# Side-chain edits in a minibinder for a PRC-barrel domain-containing protein

Our target was a PRC-barrel domain-containing protein.

Target sequence: MFEAGGIREWRGHDVVDAGGHKIGTLESVHVDTATDQPSFATVTVVLPTRRRLVFVPLSDPTVGPGCPKVPLPESRVKHAPGIDTDGELPAEDEAAVFAHYGLTYAPGTGGERRLALRQEPSGP

Starting minibinder: QSPRERLFRGLIKASAMYFDLAQKYKRMARATGSRLLKRRYRMLARMYRRAQKRAQAMLDAMQ

This is the structural model for those sequences.
């Protein structure tokens, strides 16, 4: 199953808050395993002496070309739980991400994670 | 610039470079249909993540 617009088309695009302030650049999109709709993005946040990869909730499930907006202040996002650059968010840590944003969390069926990386087309 | 300043700036550059390389190989592992290449790219991503963490820890200790 291939998604139109694949992550490569919008990776690196700016992610901005409601006031137009740049939060960071889009790295990946995660879907809700219960609905198959986009739920969170991971965003690279550049600080003076470090880079962070953080989860940011999406207000619009249509993620494509352009400048995705989130209905949250930059300060809430920059303190969000992050993930290691080569790792995945452990399923047990998903609750902390949802709690940071005041969102209700229930694990997926059989204790499976609720967030799944949006599938990319097979490459060469 | 002082030796400390040179080291500090070098660590910022190294940490950023390793961060970007780890993400690059993580993306390549996700994109490939080859199980062999996927495993190889995951190994590279982990290697660069470890290097990034070491550089970042040294940088953080200087602040």
């Amino acid at each position: 199953m291939f998604e139109a617009g694949g992550i490569r088309e919008w990776r690196g695009h700016d992610v901005v808050d409601a006031g137009g302030h740049k939060i960071g650049t889009l790295e990946s999109v995660h879907v809700d395993t219960a609905t198959d709709q986009p739920s969170f993005a991971t965003v690279t946040v550049v600080l003076p002496t470090r880079r962070r990869l953080v989860f940011v909730p999406l207000s619009d499930p249509t993620v494509g070309p352009g400048c995705p907006k989130v209905p949250l202040p930059e300060s809430r996002v920059k303190h969000a739980p992050g993930i290691d650059t080569d790792g995945e968010l452990p399923a047990e840590d998903e609750a902390a991400v949802f709690a940071h944003y005041g969102l209700t969390y229930a694990p997926g069926t059989g204790g499976e994670r609720r967030l799944a990386l949006r599938q990319e087309p097979s490459g060469p | 610039q002082s030796p400390r300043e040179r080291l500090f700036r070098g660590l910022i550059k190294a940490s950023a470079m390793y961060f970007d390389l780890a993400q690059k190989y993580k993306r390549m592992a996700r994109a490939t249909g080859s199980r062999l290449l996927k495993r190889r790219y995951r190994m590279l991503a982990r290697m660069y993540r470890r290097a990034q963490k070491r550089a970042q820890a040294m940088l953080d200790a200087m602040q």

Every structure and effect on binding here was a computed prediction, presumably a reasonable guess but never a measurement.

## K26Q

Applied to the starting binder, K26Q was predicted to favor binding. On the binder's first helix, K26 had rested against target D86 and hydrogen-bonded to the backbone of target G87. Glutamine kept only the D86 contact, while binder Q23 gained a hydrogen bond to target T44, so the benefit may have been indirect. This variant became the working design.

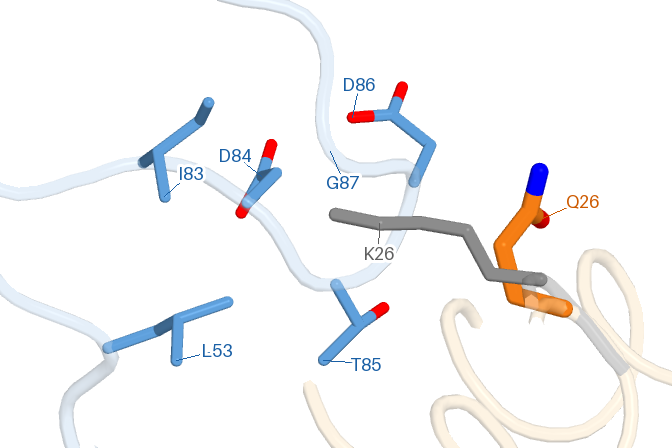
K26Q, with the old side chain gray, the new one orange, and target residues, including D86 and G87, blue. Throughout, dashed lines are the polar contacts of just the one model drawn; the discussion ignores those that don't recur across predictions.

## D20E

Our calculations indicated that D20E strongly disfavored complex formation. In the first helix, binder D20 had formed a salt bridge with target R51. Glutamate offered the same charge on a side chain one carbon longer, yet no reliable pose emerged, leaving no new contacts to explain the loss.

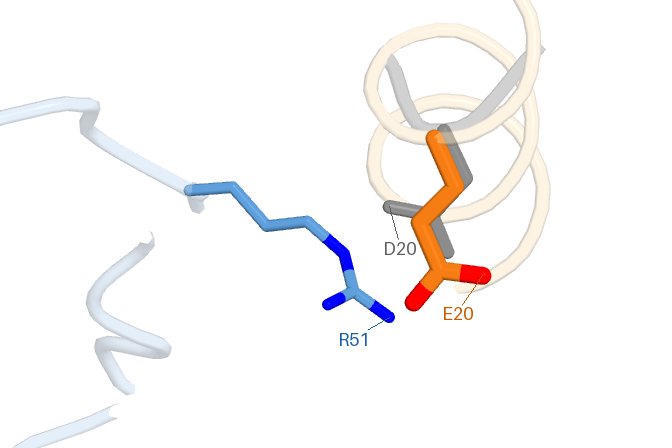
D20E laid onto the earlier design's pose, beside target R51.

## F19Y

With F19Y introduced, the predicted verdict for binding was severe impairment. Binder F19 had reached from the first helix to nestle among target T44, R51, R52 and T85. The tyrosine variant could not be placed with confidence. Perhaps that niche had no room, or no partner, for an added hydroxyl.

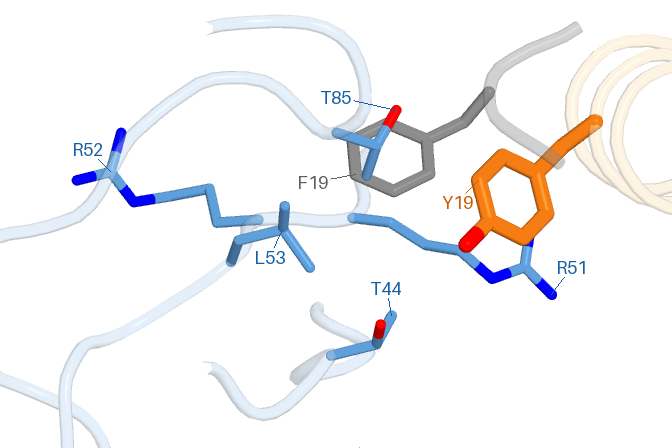
F19Y among target T44, R51, R52, L53 and T85.

## F19L

After F19L, the binder showed a large loss in predicted affinity relative to the working design. Leucine kept the position hydrophobic, but the modelled complex became uncertain. Greasiness alone was apparently insufficient: a broad, flat ring may have covered the target's arginine and threonine side chains better than a shorter, branched group could.

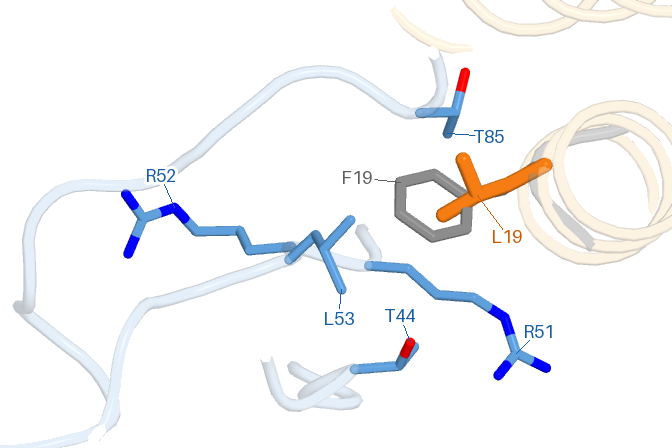
F19L superimposed on the earlier pose, with target T44, R51, R52 and T85.

## D20R

Applied to the working design, D20R was predicted to disfavor binding heavily. The binder's acidic partner for target R51 became another positive charge, and no dependable arrangement was found. The likely reason was that an attraction had turned into a repulsion.

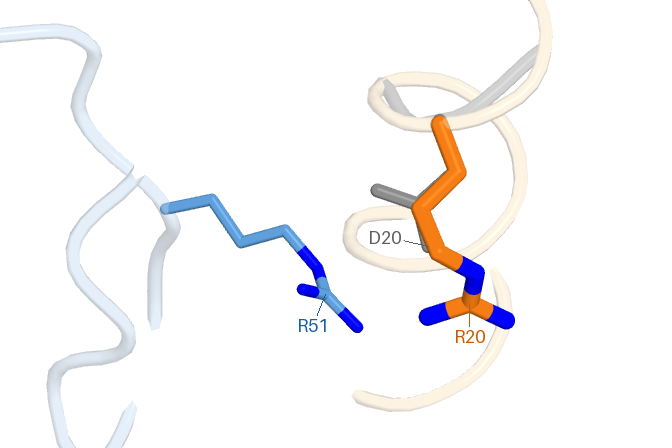
D20R overlaid on the earlier pose, next to target R51.

## I12K+R30N

Our calculations indicated that I12K+R30N greatly disfavored association with the target. Far apart on the first helix, binder I12 had leaned on target T49, and binder R30 on target L117. The variant had no trustworthy pose. Charging a hydrophobic position or shortening a long side chain could each have cost packing, and the pair did not tell us which mattered.

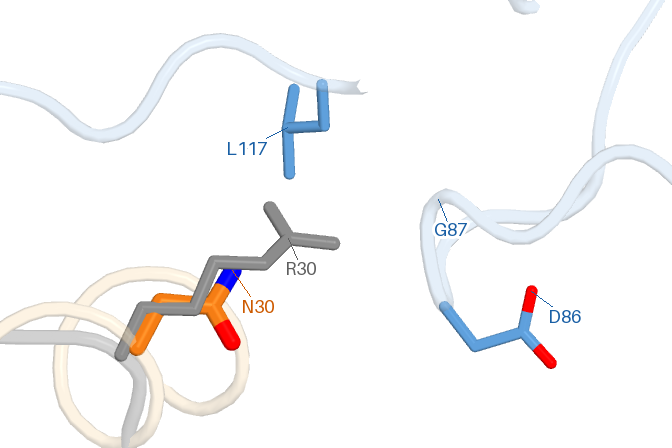
R30N laid onto the earlier pose, near target D86, G87 and L117.

## A16F+F19K

When A16F+F19K went in, the computed verdict was much weaker binding. In the first helix, binder A16 had only grazed target R51, while F19 had filled the neighboring niche. These edits put bulk at the small position and a flexible cation in place of the ring, close to target arginines. Either might have been disruptive, but there was no convincing complex to inspect.

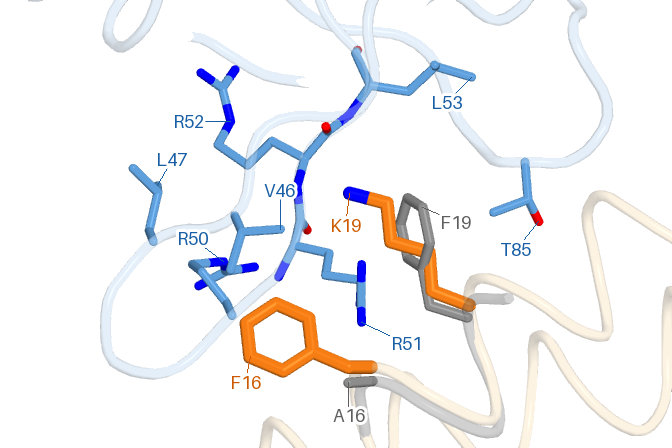
A16F+F19K set onto the earlier pose, with target residues including R50, R51, R52 and T85.

## A16D+R27K

After A16D+R27K, expected affinity fell far below that of the working design. The binder took a different pose. Where its alanine had brushed target R51, D16 now lay against target L47 and P48, with a salt bridge to K78 and a hydrogen bond to H79. Binder R27, also on the first helix, had touched target R11 and paired with target E27, whereas K27 held no lasting contact. Attractive new contacts evidently did not make up for leaving the old arrangement.

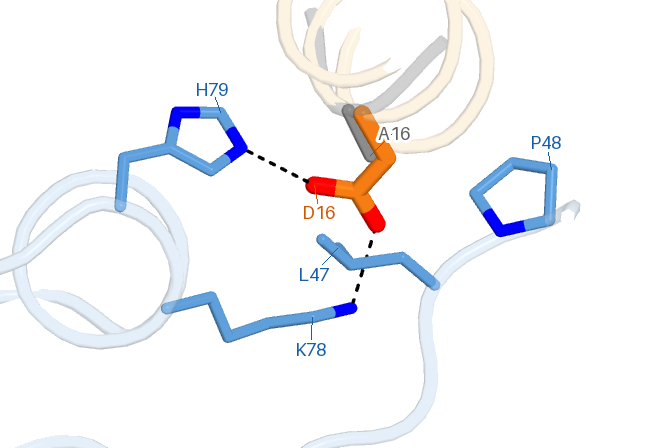
A16D with the old binder laid onto the new pose, showing target L47, P48, K78 and H79.

## A16T

Applied to the working design, A16T disfavored binding in the prediction. Threonine pressed more fully on target R51 than alanine had, but binder R27 lost its packing against target R11, and binder Q63 lost its packing against target T49. A branched side chain here may have nudged the binder enough to loosen distant contacts.

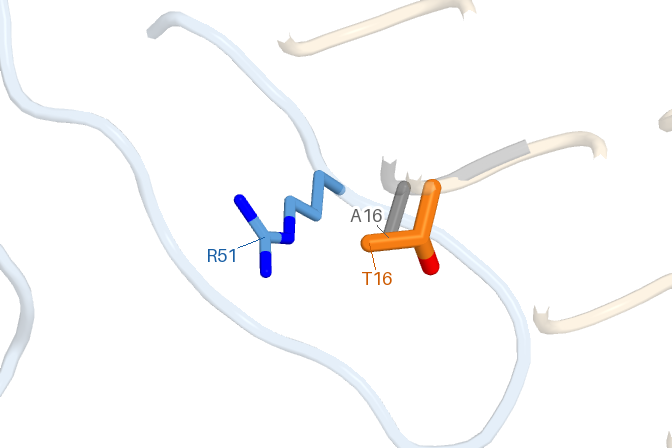
A16T beside target R51.

## A16D

Our calculations indicated that A16D alone strongly disfavored complex formation. An acid near target R51 might sound appealing, but the slight alanine contact gave way to no credible pose. Position 16 seemed to suit something small and nonpolar, and aspartate's poor helix-forming tendency may have added to the cost.

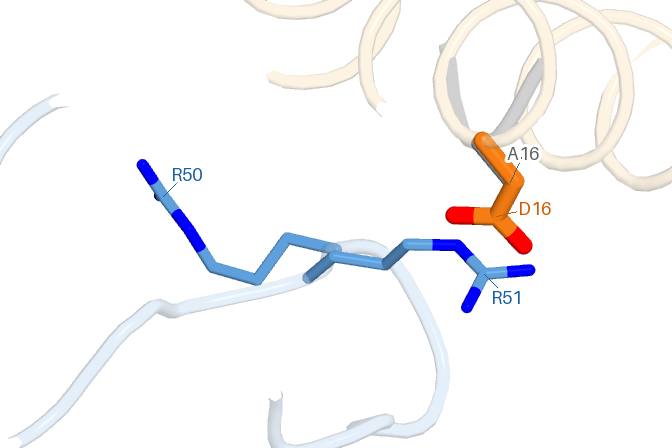
A16D overlaid on the earlier pose, with target R50 and R51.

## F19N+Q23T

With F19N+Q23T in place, the modelled verdict was a large impairment. The pose shifted, and binder N19 traded the ring's contacts for packing against target R50 and a hydrogen bond to the R51 backbone. One turn along, binder T23 hydrogen-bonded to target T85, where Q23 had bonded to T44.

Binder S15, A16 and Q56 gained hydrogen bonds to target T49, but binder R27 and R30 left target R11 and L117, respectively. Losing the ring fitted the other results at position 19, although Q23T could have contributed.

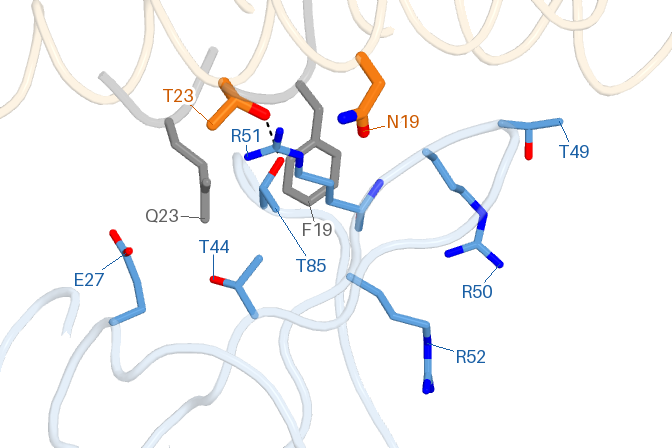
F19N+Q23T among target residues including T44, T49, R50, R51 and T85.

## F19M+R49K

After F19M+R49K, the binder showed a steep drop in predicted affinity. Methionine replaced the ring beside target R51, and on the binder's second helix, lysine replaced an arginine that had packed and formed a salt bridge with target D84. Hydrophobicity and charge were both conserved, yet the docking was uncertain. The missing ring was again a suspect, though neither edit was tested alone.

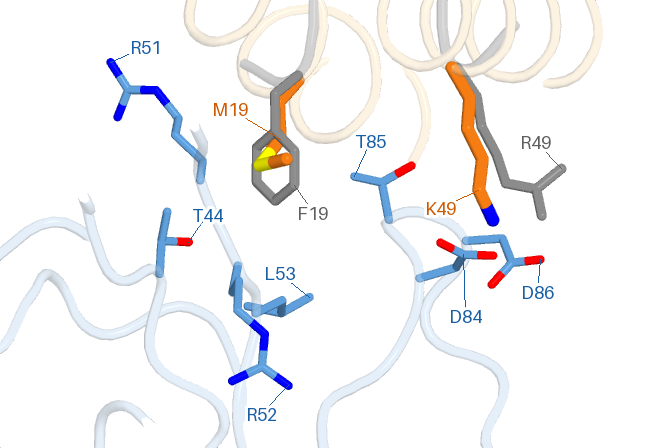
F19M+R49K laid onto the earlier pose, with target residues including R51, R52, D84 and T85.

## D60T

Applied to the working design, D60T was expected to disfavor binding sharply. Late in the second helix, binder D60 had made a salt bridge with target R50. Neutral threonine could not replace that, and no secure pose was obtained. This suggested that the target's basic R50–R52 stretch benefited from a second acidic partner.

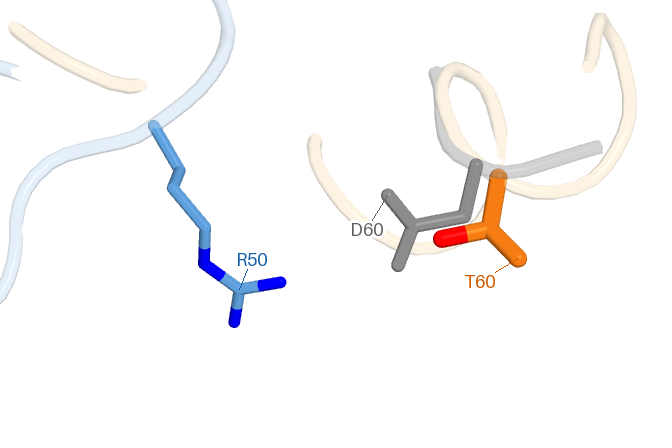
D60T superimposed on the earlier pose, beside target R50.

## D20Y

Our calculations indicated that D20Y weighed heavily against complex formation. A bulky, neutral ring replaced the binder's salt-bridge partner for target R51, and the binder's placement became unreliable. Aromatic rings can stack on arginine, but that apparently was no substitute for negative charge here.

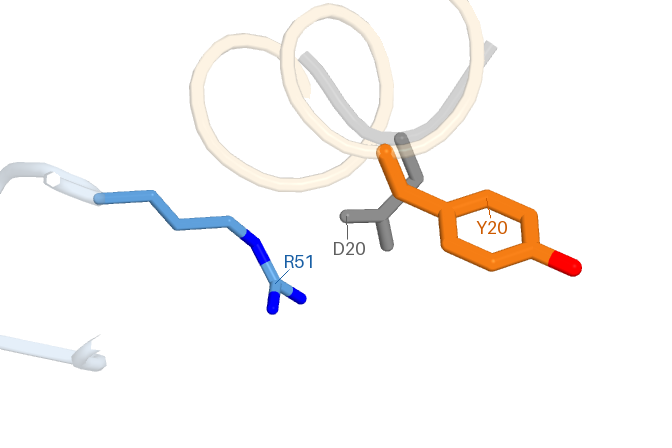
D20Y set onto the earlier pose, next to target R51.

## Q23L

When Q23L was introduced, the predicted verdict for binding was improvement. Binder Q23 had hydrogen-bonded to target T44 and rested on T85; leucine gave up the bond and lay against both target E27 and T85. Binder Q26 gained a hydrogen bond to the target's D86 backbone, while binder F19 lost contact with target T44.

Covering the carbon portions of polar residues may have been worth more than a hydrogen bond that competed with water. Q23L joined K26Q in the working design.

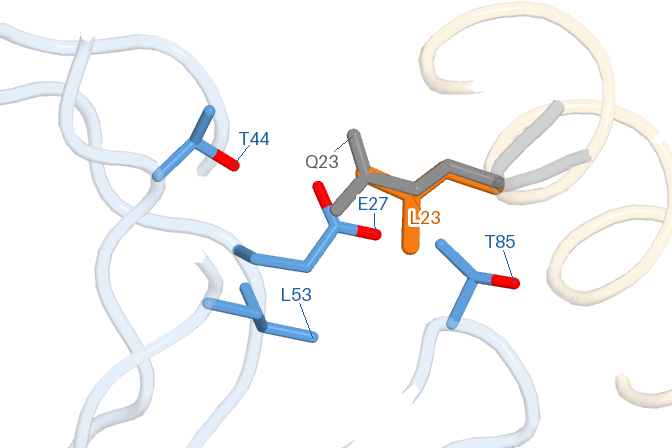
Q23L with target E27, T44, L53 and T85.

## R27N

After R27N, predicted affinity was about level with the working design. Binder R27 had formed a salt bridge with target E27, but also sat near the like charge of target R11. Asparagine still touched R11 and hydrogen-bonded to E27. Weaker attraction and relieved repulsion plausibly cancelled, and the edit was not carried forward.

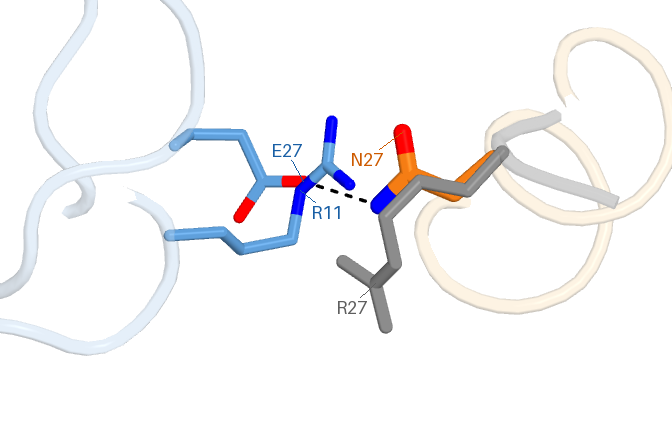
R27N with target R11 and E27.

## R30T

Applied to the working design, R30T was essentially binding-neutral in the calculations. Binder R30 had reached target L117 and hydrogen-bonded to the D86 backbone, whereas threonine merely skimmed target Q119 and S122. Binder Q26 also lost its bond to D86, but binder F19 regained target T44. The arginine's contacts seemed dispensable or compensated, and the working design stayed unchanged.

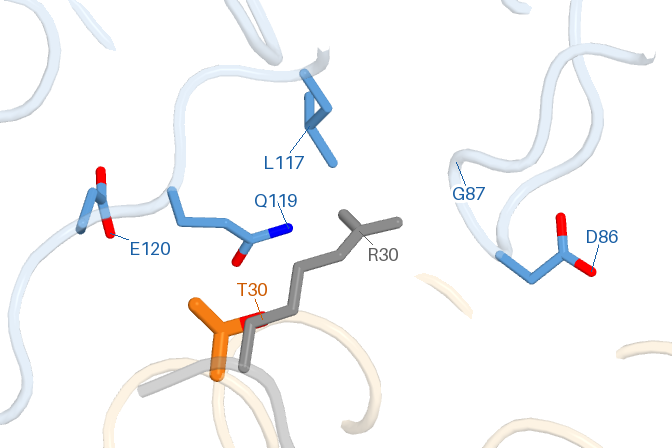
R30T near target D86, G87, L117, Q119 and E120.

## D20E+L59V

Our calculations indicated that D20E+L59V favored complex formation. Binder E20 kept the salt bridge with target R51 and added packing against it. On the second helix, binder L59 had rested on target T49, which the smaller valine scarcely reached.

Recall that D20E alone had been predicted to do far worse. This time both L23 and V59 were present, and either might have helped the longer acid fit. The contacts did not settle the reversal, so neither edit could take sole credit. Both entered the working design.

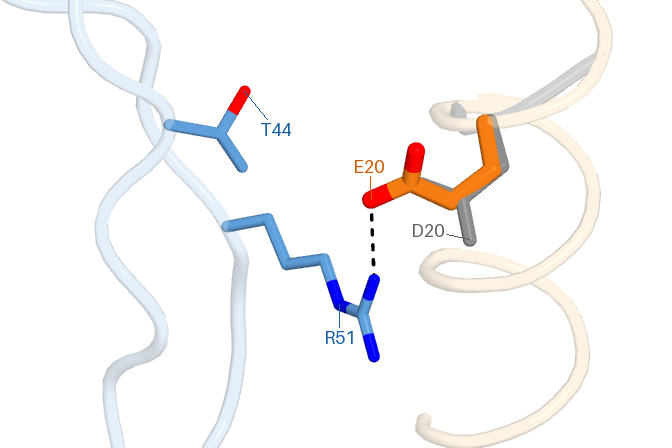
D20E with target T44 and R51.

## E20Y+G33E

With E20Y+G33E introduced, the computed verdict was severe impairment. Binder E20 had packed and paired with target R51, and G33, in a binder loop, had lightly touched target S122 and G123. No well-defined complex remained. Losing the acid echoed D20Y, although replacing a flexible glycine could also have hurt. Neither edit was kept.

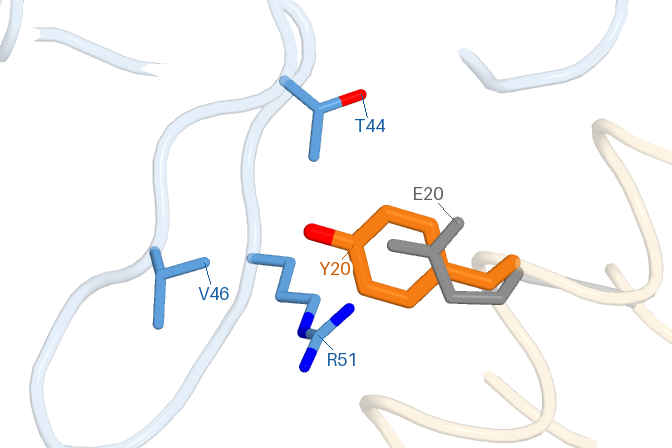
E20Y laid onto the earlier pose, with target T44, V46 and R51.

## D20E+Q23L+K26Q+L59V

The best design overall carried D20E+Q23L+K26Q+L59V. It was predicted to bind far better than the start, with a confidently modelled interface.

Final sequence: QSPRERLFRGLIKASAMYFELALKYQRMARATGSRLLKRRYRMLARMYRRAQKRAQAMVDAMQ

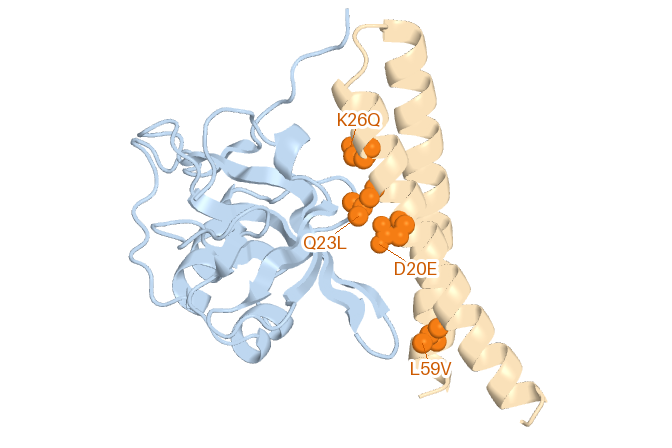
The whole final complex, with the target pale blue, the binder pale orange, and side chains that differ from the start as orange spheres.

So what did this target want from a binder? Above all, the predictions favored phenylalanine at binder position 19, which finally sat against target T44, R51, R52, L53 and T85. Every variant that replaced it fared far worse, even with tyrosine. Next door, they favored an acid at binder position 20 for target R51, with the choice of aspartate or glutamate apparently depending on the other edits.

Around that center, they favored a small alanine at binder position 16, leucine over glutamine at 23, glutamine over lysine at 26, and aspartate over threonine at 60. Binder R49 and K53 supplied positive partners for target D84, although neither was tested alone, and V59 was supported only as part of a pair. Binder positions 27 and 30 each tolerated a shorter, neutral side chain.

The things to avoid, by these predictions, were altering the ring at binder position 19, removing the negative charges facing target R50 and R51, and adding bulk or charge at binder position 16.